How does an antibody grip a surface where exposed aromatic and aliphatic side chains are mixed in with amides and charges? It has to cover the greasy parts while giving the polar groups partners to replace the water they lose. That was the problem posed by this largely helical site on a PucR family transcriptional regulator from Nocardia. Every structure and outcome here came from computational prediction, and binding was never measured.

Target, possibly a single domain of the protein: MEYTLARSGAARADLAAVLNPLDDQPQLAQTLELYLDTDFNQLATARALYVHRNTVTYRLSRIHELTGFDPASTAGAVQLAAARMARRIHSGHFTG

Starting antibody Fv: VH: QVQLVQSGAEVVKPGASVKVSCKASGYTFTNDFMHWVRQAPGQGLEWIGSIDIGSGETNYAQKFQGRATLTVDTSISTAYMELSRLRSDDTAVYYCTREGYSGGDYMQVWGKGTTVTVSS VL: DIVMTQTPLSLSVTPGQPASISCKSSQSLVLDDGILLLSWYLQKPGQSPQSLIYKASTRHSGVPDRFSGSGSGTDFTLKISRVEAEDVGVYYCGQDYDDSLTFGSGTKVEIK

Computed backbone of the complex, before any changes:
Amino acid sequence: MEYTLARSGAARADLAAVLNPLDDQPQLAQTLELYLDTDFNQLATARALYVHRNTVTYRLSRIHELTGFDPASTAGAVQLAAARMARRIHSGHFTG
Amino acid sequence: QVQLVQSGAEVVKPGASVKVSCKASGYTFTNDFMHWVRQAPGQGLEWIGSIDIGSGETNYAQKFQGRATLTVDTSISTAYMELSRLRSDDTAVYYCTREGYSGGDYMQVWGKGTTVTVSS
Amino acid sequence: DIVMTQTPLSLSVTPGQPASISCKSSQSLVLDDGILLLSWYLQKPGQSPQSLIYKASTRHSGVPDRFSGSGSGTDFTLKISRVEAEDVGVYYCGQDYDDSLTFGSGTKVEIK
């Protein structure tokens, strides 16, 4: 953690940019948002979206392909969560 | 290497229960689905139920509802299938199979099976 | 419940020749996004099943490219372009579209 945060503001800008491929993929972006909000729970995400569990599984694999981080792994999910936080800070949006 | 190691063969009497274990190794046992499938001698594959490892939520085939119980202990990376009120036609090989992503790839891995024989 | 009908029940193939296995579902397996929730499995003699294909046409990692799957909402085909001795066993199709994992009855593939 200290290593990542200490590397610079450029590293934060790079982290925020991780989610840019999802800008024209609203279903994938919505799926990722709910997945992160449900503490990496695929079934809860599927129910919140009113889709089949396997649709969530497929969308998570597409998110992996587009972002380079695997949402189904603990490390990848944490990186994507960090990327979402970095993007919210960069855009001036704050959640409290 | 991702592996599923199942408990050993069981011989049980009608009316009893059996609990089969399935231990995962070689990966993090997290956001996965574990399915239990059985195969009676000379027969095809029959689904028993599934469990979401992360949430503990279960889904059962109607035939097994009320008799089968799926659980997980993530601290030891082990899933369990318990089948109660056993009958002779429950004699089968019981498989666990895990599906999910590992190292960026979608994977499905099968255990080697646990033979359960119900004999009077 | 979704019924999976598999044909043929048995297939005897000369080594190096193609094989084709059909699987038909009683209702469509198409999700939103166009995903086909149909999988193929192989159970070699004396072994547990192994997964070959998911999403109707995507090979699992390590599965040889002589295996290919295709299909539409209810009609699916597994093809083996050149059958080898190690391909002997029982092939199953399976679906989990309705959260109820259902298998076909199997197709036994033998070498003649």

H: and L: mark the heavy and light chains, each numbered sequentially, and unprefixed residues belong to the target. The parent sequence means the best design at the time. In the starting model, the heavy chain lay against Gln42, Leu43, Arg53 and Thr57, while the light chain gathered around His52, Asn54 and Tyr58.

Variant 1, L:p.Tyr97Leu: predicted binding deteriorated versus the parent sequence. L:Tyr97 in CDR-L3 had hydrogen-bonded to His52 through its backbone, and the leucine version could not be placed reliably on the target. Leucine has the same backbone, so the ring may have helped position the loop.

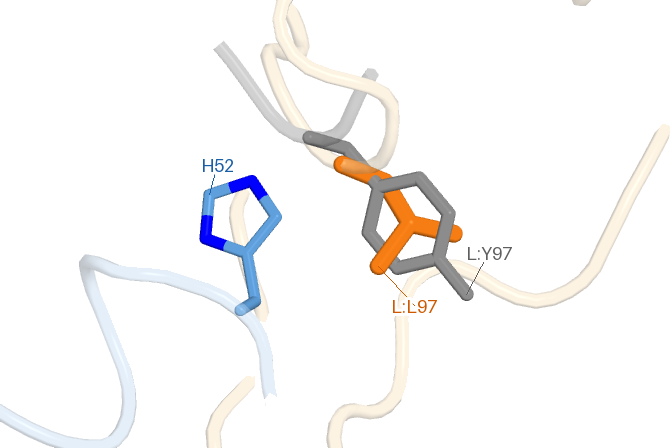
L:p.Tyr97Leu beside His52, with the old side chain gray, the new one orange and the target blue. Throughout, dashed lines are the polar contacts of just the one model drawn; only those that persist from model to model count as bonds in the text.

Next came L:p.Leu37Met; relative to the parent sequence, modelled binding weakened. L:Leu37 in CDR-L1 had rested against His52 and Asn54. With the longer, more flexible methionine, no dependable complex emerged, leaving no new contacts to explain the loss.

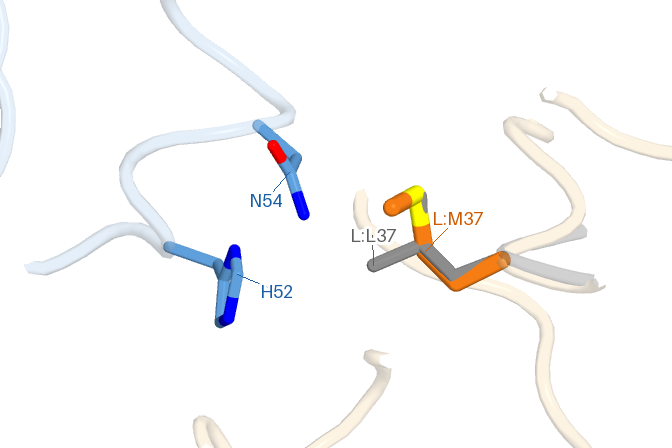
L:p.Leu37Met with His52 and Asn54.

H:p.Gly54Met + H:p.Gly104Val — predicted call: better, and both edits were carried forward. In CDR-H2, H:Met54 just grazed Phe40, where glycine had made no consistent contact. In CDR-H3, H:Val104 traded a backbone hydrogen bond to Asp70 for packing against His64. Elsewhere, H:Asn31 stopped packing against Phe40, H:Phe33 left Gln42, and H:Glu99 lost its salt bridge to Arg53. Added nonpolar surface may have outweighed those losses, but neither edit could be credited alone.

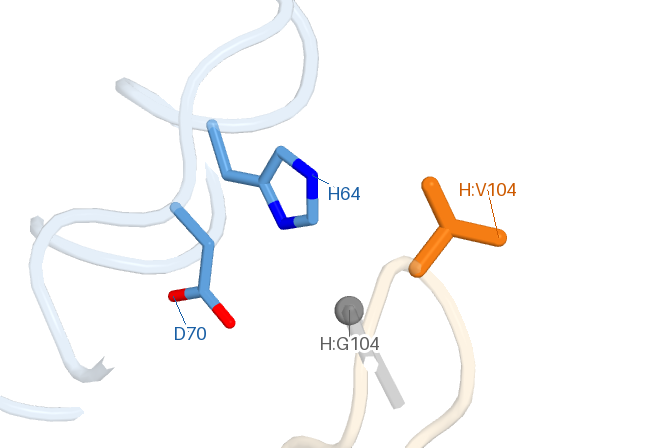
H:p.Gly104Val with His64 and Asp70.

Variant 4, H:p.Phe29Leu: computed binding fell below that of the parent sequence. H:Phe29 in CDR-H1 had no lasting contact with the target, yet shrinking it left the binding mode uncertain. This residue commonly points inward in antibodies, so it may have been bracing the loop.

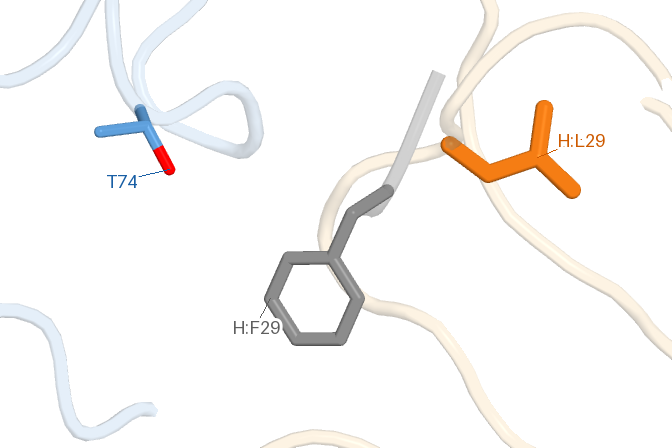
H:p.Phe29Leu, overlaid on the earlier design's pose, with Thr74.

L:p.Leu37Met then returned; relative to the current parent sequence, predicted binding improved, and the edit was kept. Leucine and methionine both leaned on Asn54 here. Nearby, L:Asp33 gained packing against Tyr58, while L:Tyr97 lost its backbone bond to His52. The same edit had hurt before the two heavy-chain changes, suggesting that its value depended on how the rest of the Fv sat.

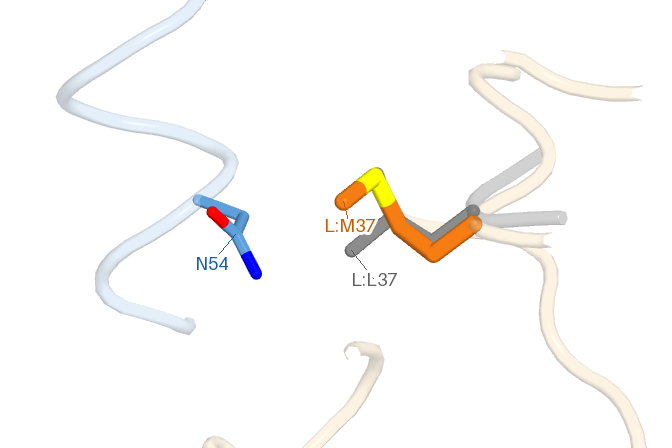
L:p.Leu37Met beside Asn54.

L:p.Asp99Leu — predicted call: worse. L:Asp99 in CDR-L3 had lain against Arg53 and formed a salt bridge with it. Leucine touched both His52 and Arg53 but could not pair with the charge, the likely cost. L:Tyr97 recovered its bond to His52, but H:Asn31 lost a hydrogen bond to Gln42, and L:Asp32 and L:Asp33 came away from Val51 and Tyr58, respectively.

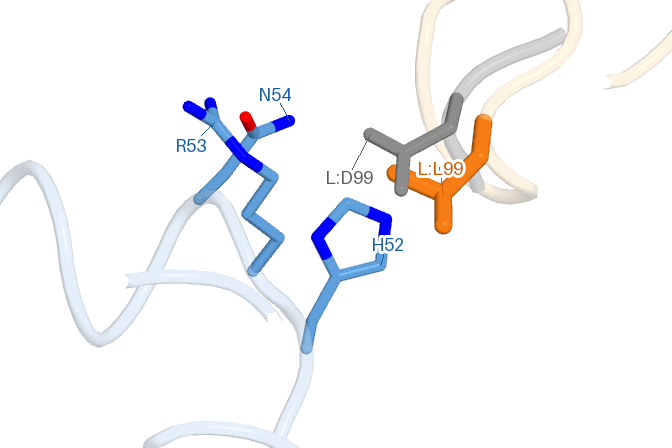
L:p.Asp99Leu with His52, Arg53 and Asn54.

Variant 7, H:p.Asp52Trp + H:p.Ser102Thr: modelled binding declined versus the parent sequence. In CDR-H2, tryptophan covered Gln42 as well as Leu43, which aspartate had already touched. In CDR-H3, threonine gave up serine's glancing contact with Asp70, and elsewhere L:Asp32 gained packing against Thr55. Broader contact evidently did not suffice, though the blame could not be divided between the edits.

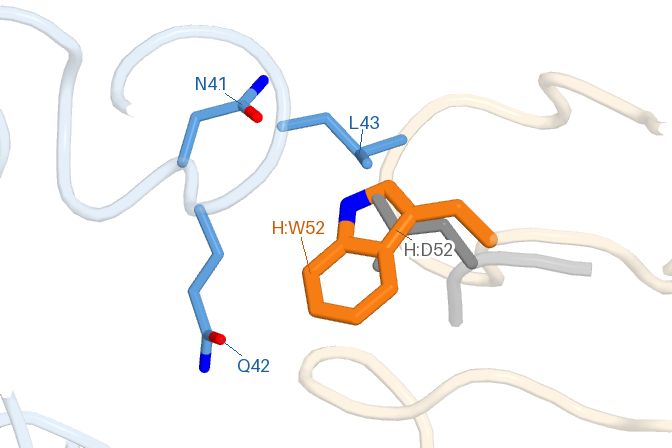
H:p.Asp52Trp with Asn41, Gln42 and Leu43.

The next edit was H:p.Ser55Asp; relative to the parent sequence, predicted binding deteriorated sharply. H:Ser55 in CDR-H2 had only brushed Asn41 and Leu43, and the aspartate variant yielded no trustworthy arrangement. A larger, charged group may have been costly to strip of water beside a leucine.

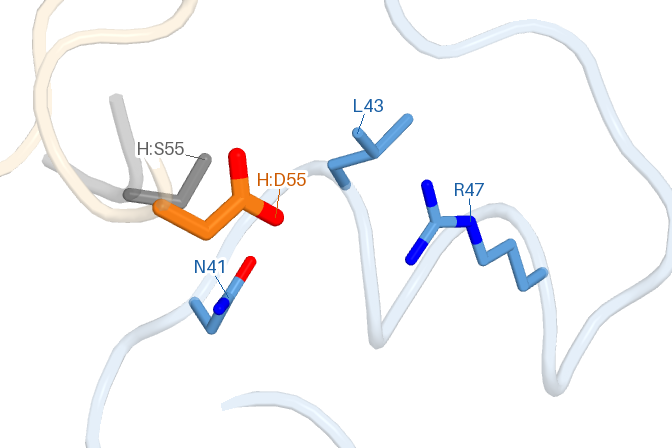
H:p.Ser55Asp with Asn41, Leu43 and Arg47.

H:p.Asp52Val — predicted call: far worse. Valine might seem a natural partner for Leu43, against which H:Asp52 had rested, but the model no longer settled on a convincing complex. Together with the tryptophan variant, this suggested that the position needed something hydrophobic contact could not supply.

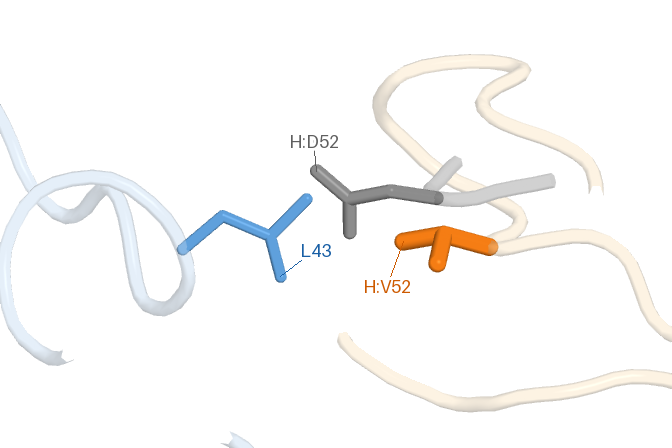
H:p.Asp52Val beside Leu43.

Variant 10, H:p.Phe33Tyr: computed binding dropped steeply versus the parent sequence. The ring of H:Phe33 in CDR-H1 had lain against Arg53, a generally favorable pairing of aromatic ring and cation. With tyrosine, the Fv could not be positioned with confidence, perhaps because the added hydroxyl was poorly accommodated.

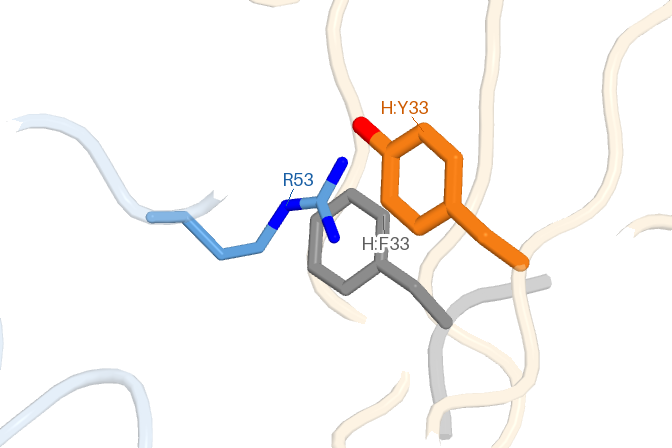
H:p.Phe33Tyr beside Arg53.

Then came H:p.Asp32Gly; relative to the parent sequence, predicted binding improved, and the edit was retained. H:Asp32 in CDR-H1 had made no stable target contact, whereas the glycine backbone hydrogen-bonded to Gln42, and the Fv shifted on the target. H:Thr30 gained a hydrogen bond to Asp70, H:Phe33 regained Gln42, and H:Asn31 left Tyr35 and Gln42 to lie against Thr57. Removing the side chain plausibly gave the loop the room or flexibility to sit this way.

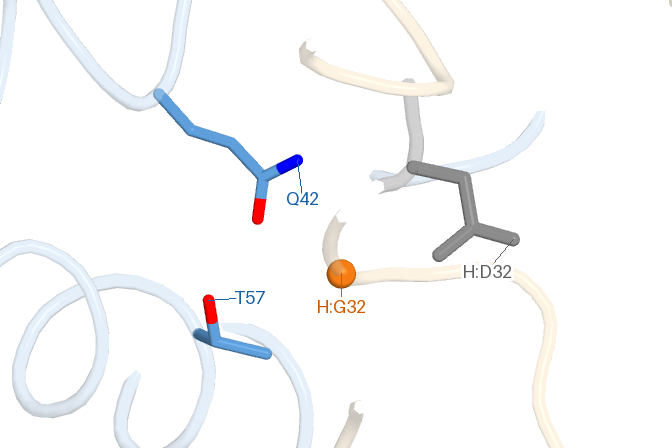
H:p.Asp32Gly with Gln42 and Thr57.

L:p.Asp99Leu, on the new parent sequence — predicted call: far worse. L:Asp99 had still been salt-bridged to Arg53, and this time leucine left no credible bound structure. Losses both before and after the shift supported the idea that this spot needed a negative charge.

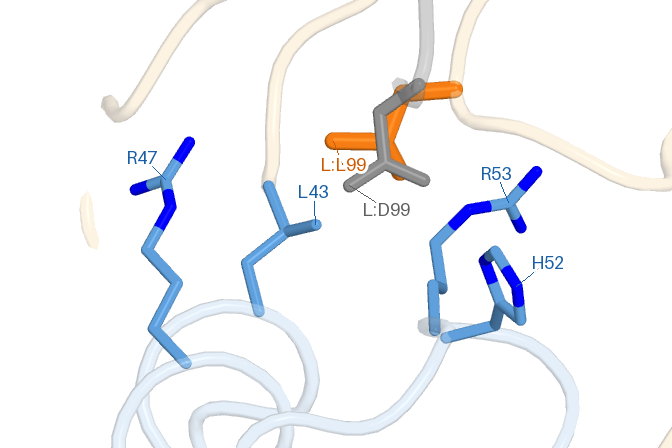
L:p.Asp99Leu with Leu43, Arg47, His52 and Arg53.

Variant 13, L:p.Ile35Met: modelled binding improved over the parent sequence, and the edit was carried forward. L:Ile35 in CDR-L1 had touched Tyr58 in the starting design, but by now neither it nor its replacement held a steady contact. The contacts did not explain this gain.

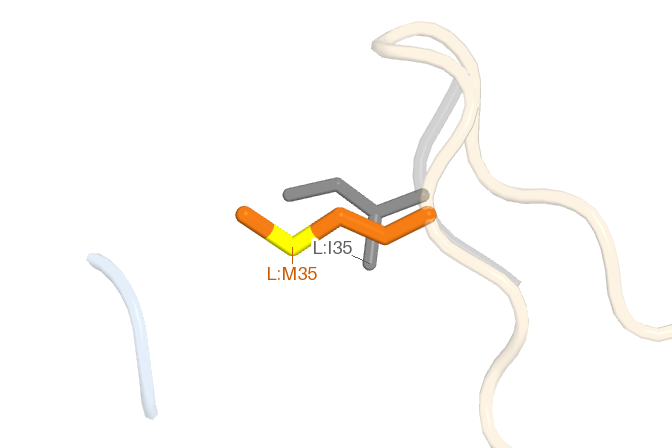
L:p.Ile35Met, with no target residue close enough to draw.

H:p.Asp52Asn followed; relative to the parent sequence, expected binding weakened. In the shifted complex, H:Asp52 had nestled against Gln42 and Leu43, hydrogen-bonding to both backbones and to the Gln42 side chain. Asparagine kept only hydrogen bonding to Gln42, while H:Gly32 lost its bond to that residue and H:Ser55 left Asn41. A carboxylate accepts hydrogen bonds through both oxygens, which may explain why even a similarly sized amide fell short.

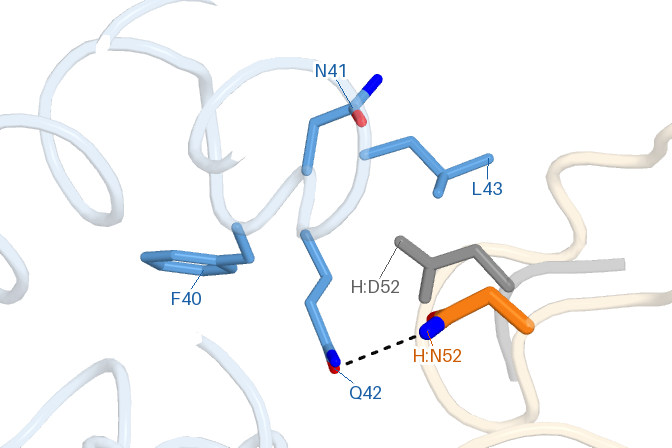
H:p.Asp52Asn with Phe40, Asn41, Gln42 and Leu43.

H:p.Phe33Tyr, now in the shifted complex — predicted call: worse. Either ring sat against Gln42, Leu43 and Arg53, so the contacts alone did not separate them. The hydroxyl gained no hydrogen bond to the target, and burying it unpaired would be consistent with both tyrosine results.

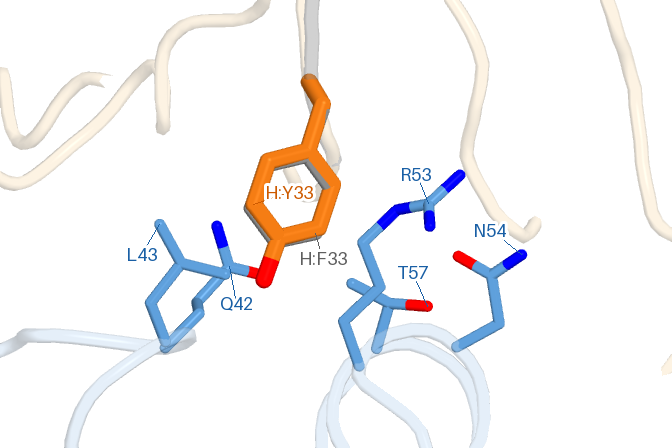
H:p.Phe33Tyr with Gln42, Leu43, Arg53, Asn54 and Thr57.

The best design overall was variant 13, carrying H:p.Asp32Gly + H:p.Gly54Met + H:p.Gly104Val + L:p.Ile35Met + L:p.Leu37Met. Its predicted binding was far better than that of the starting design, and its interface was modelled with confidence.

Final Fv: VH: QVQLVQSGAEVVKPGASVKVSCKASGYTFTNGFMHWVRQAPGQGLEWIGSIDIMSGETNYAQKFQGRATLTVDTSISTAYMELSRLRSDDTAVYYCTREGYSGVDYMQVWGKGTTVTVSS VL: DIVMTQTPLSLSVTPGQPASISCKSSQSLVLDDGMLMLSWYLQKPGQSPQSLIYKASTRHSGVPDRFSGSGSGTDFTLKISRVEAEDVGVYYCGQDYDDSLTFGSGTKVEIK

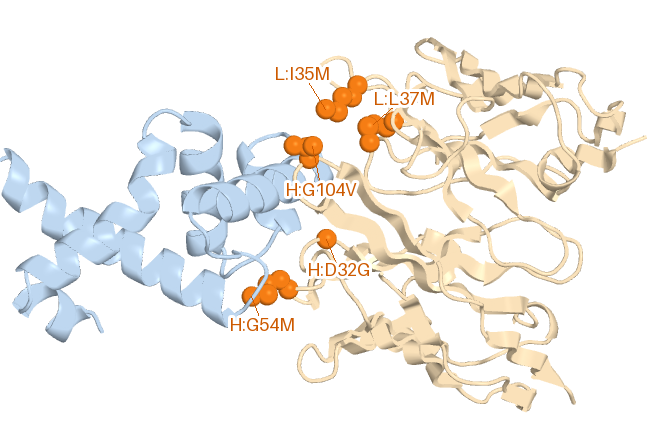
The whole final complex, with the target pale blue, the binder pale orange and the side chains that differ from the start as orange spheres.

As for what this target wants, the predictions favored a close polar fit around Asn41, Gln42 and Leu43. That meant aspartate at H:52 to engage the target backbone, glycine at H:32 and a small serine at H:55, with H:Glu57 pairing with Arg47 alongside. Around Arg53 they favored phenylalanine at H:33 and an acid at L:99, joined in the final model by L:Asp96 and H:Glu99, which were never varied.

Nonpolar side chains covered much of the rest: H:Met54 lay against Phe40, Ala72 and Ser73, H:Tyr101 and H:Val104 against Tyr58, and L:Leu31 and L:Met37 against His52. H:Met54 and H:Val104 were supported only as a pair, L:Met37 helped only once they were present, and L:Met35 was favored without a steady contact. The changes to avoid, by these predictions, were replacing the aspartate at H:52 or L:99 with a neutral residue, adding a hydroxyl at H:33 or an acid at H:55, and swapping the rings at H:29 and L:97 for leucine.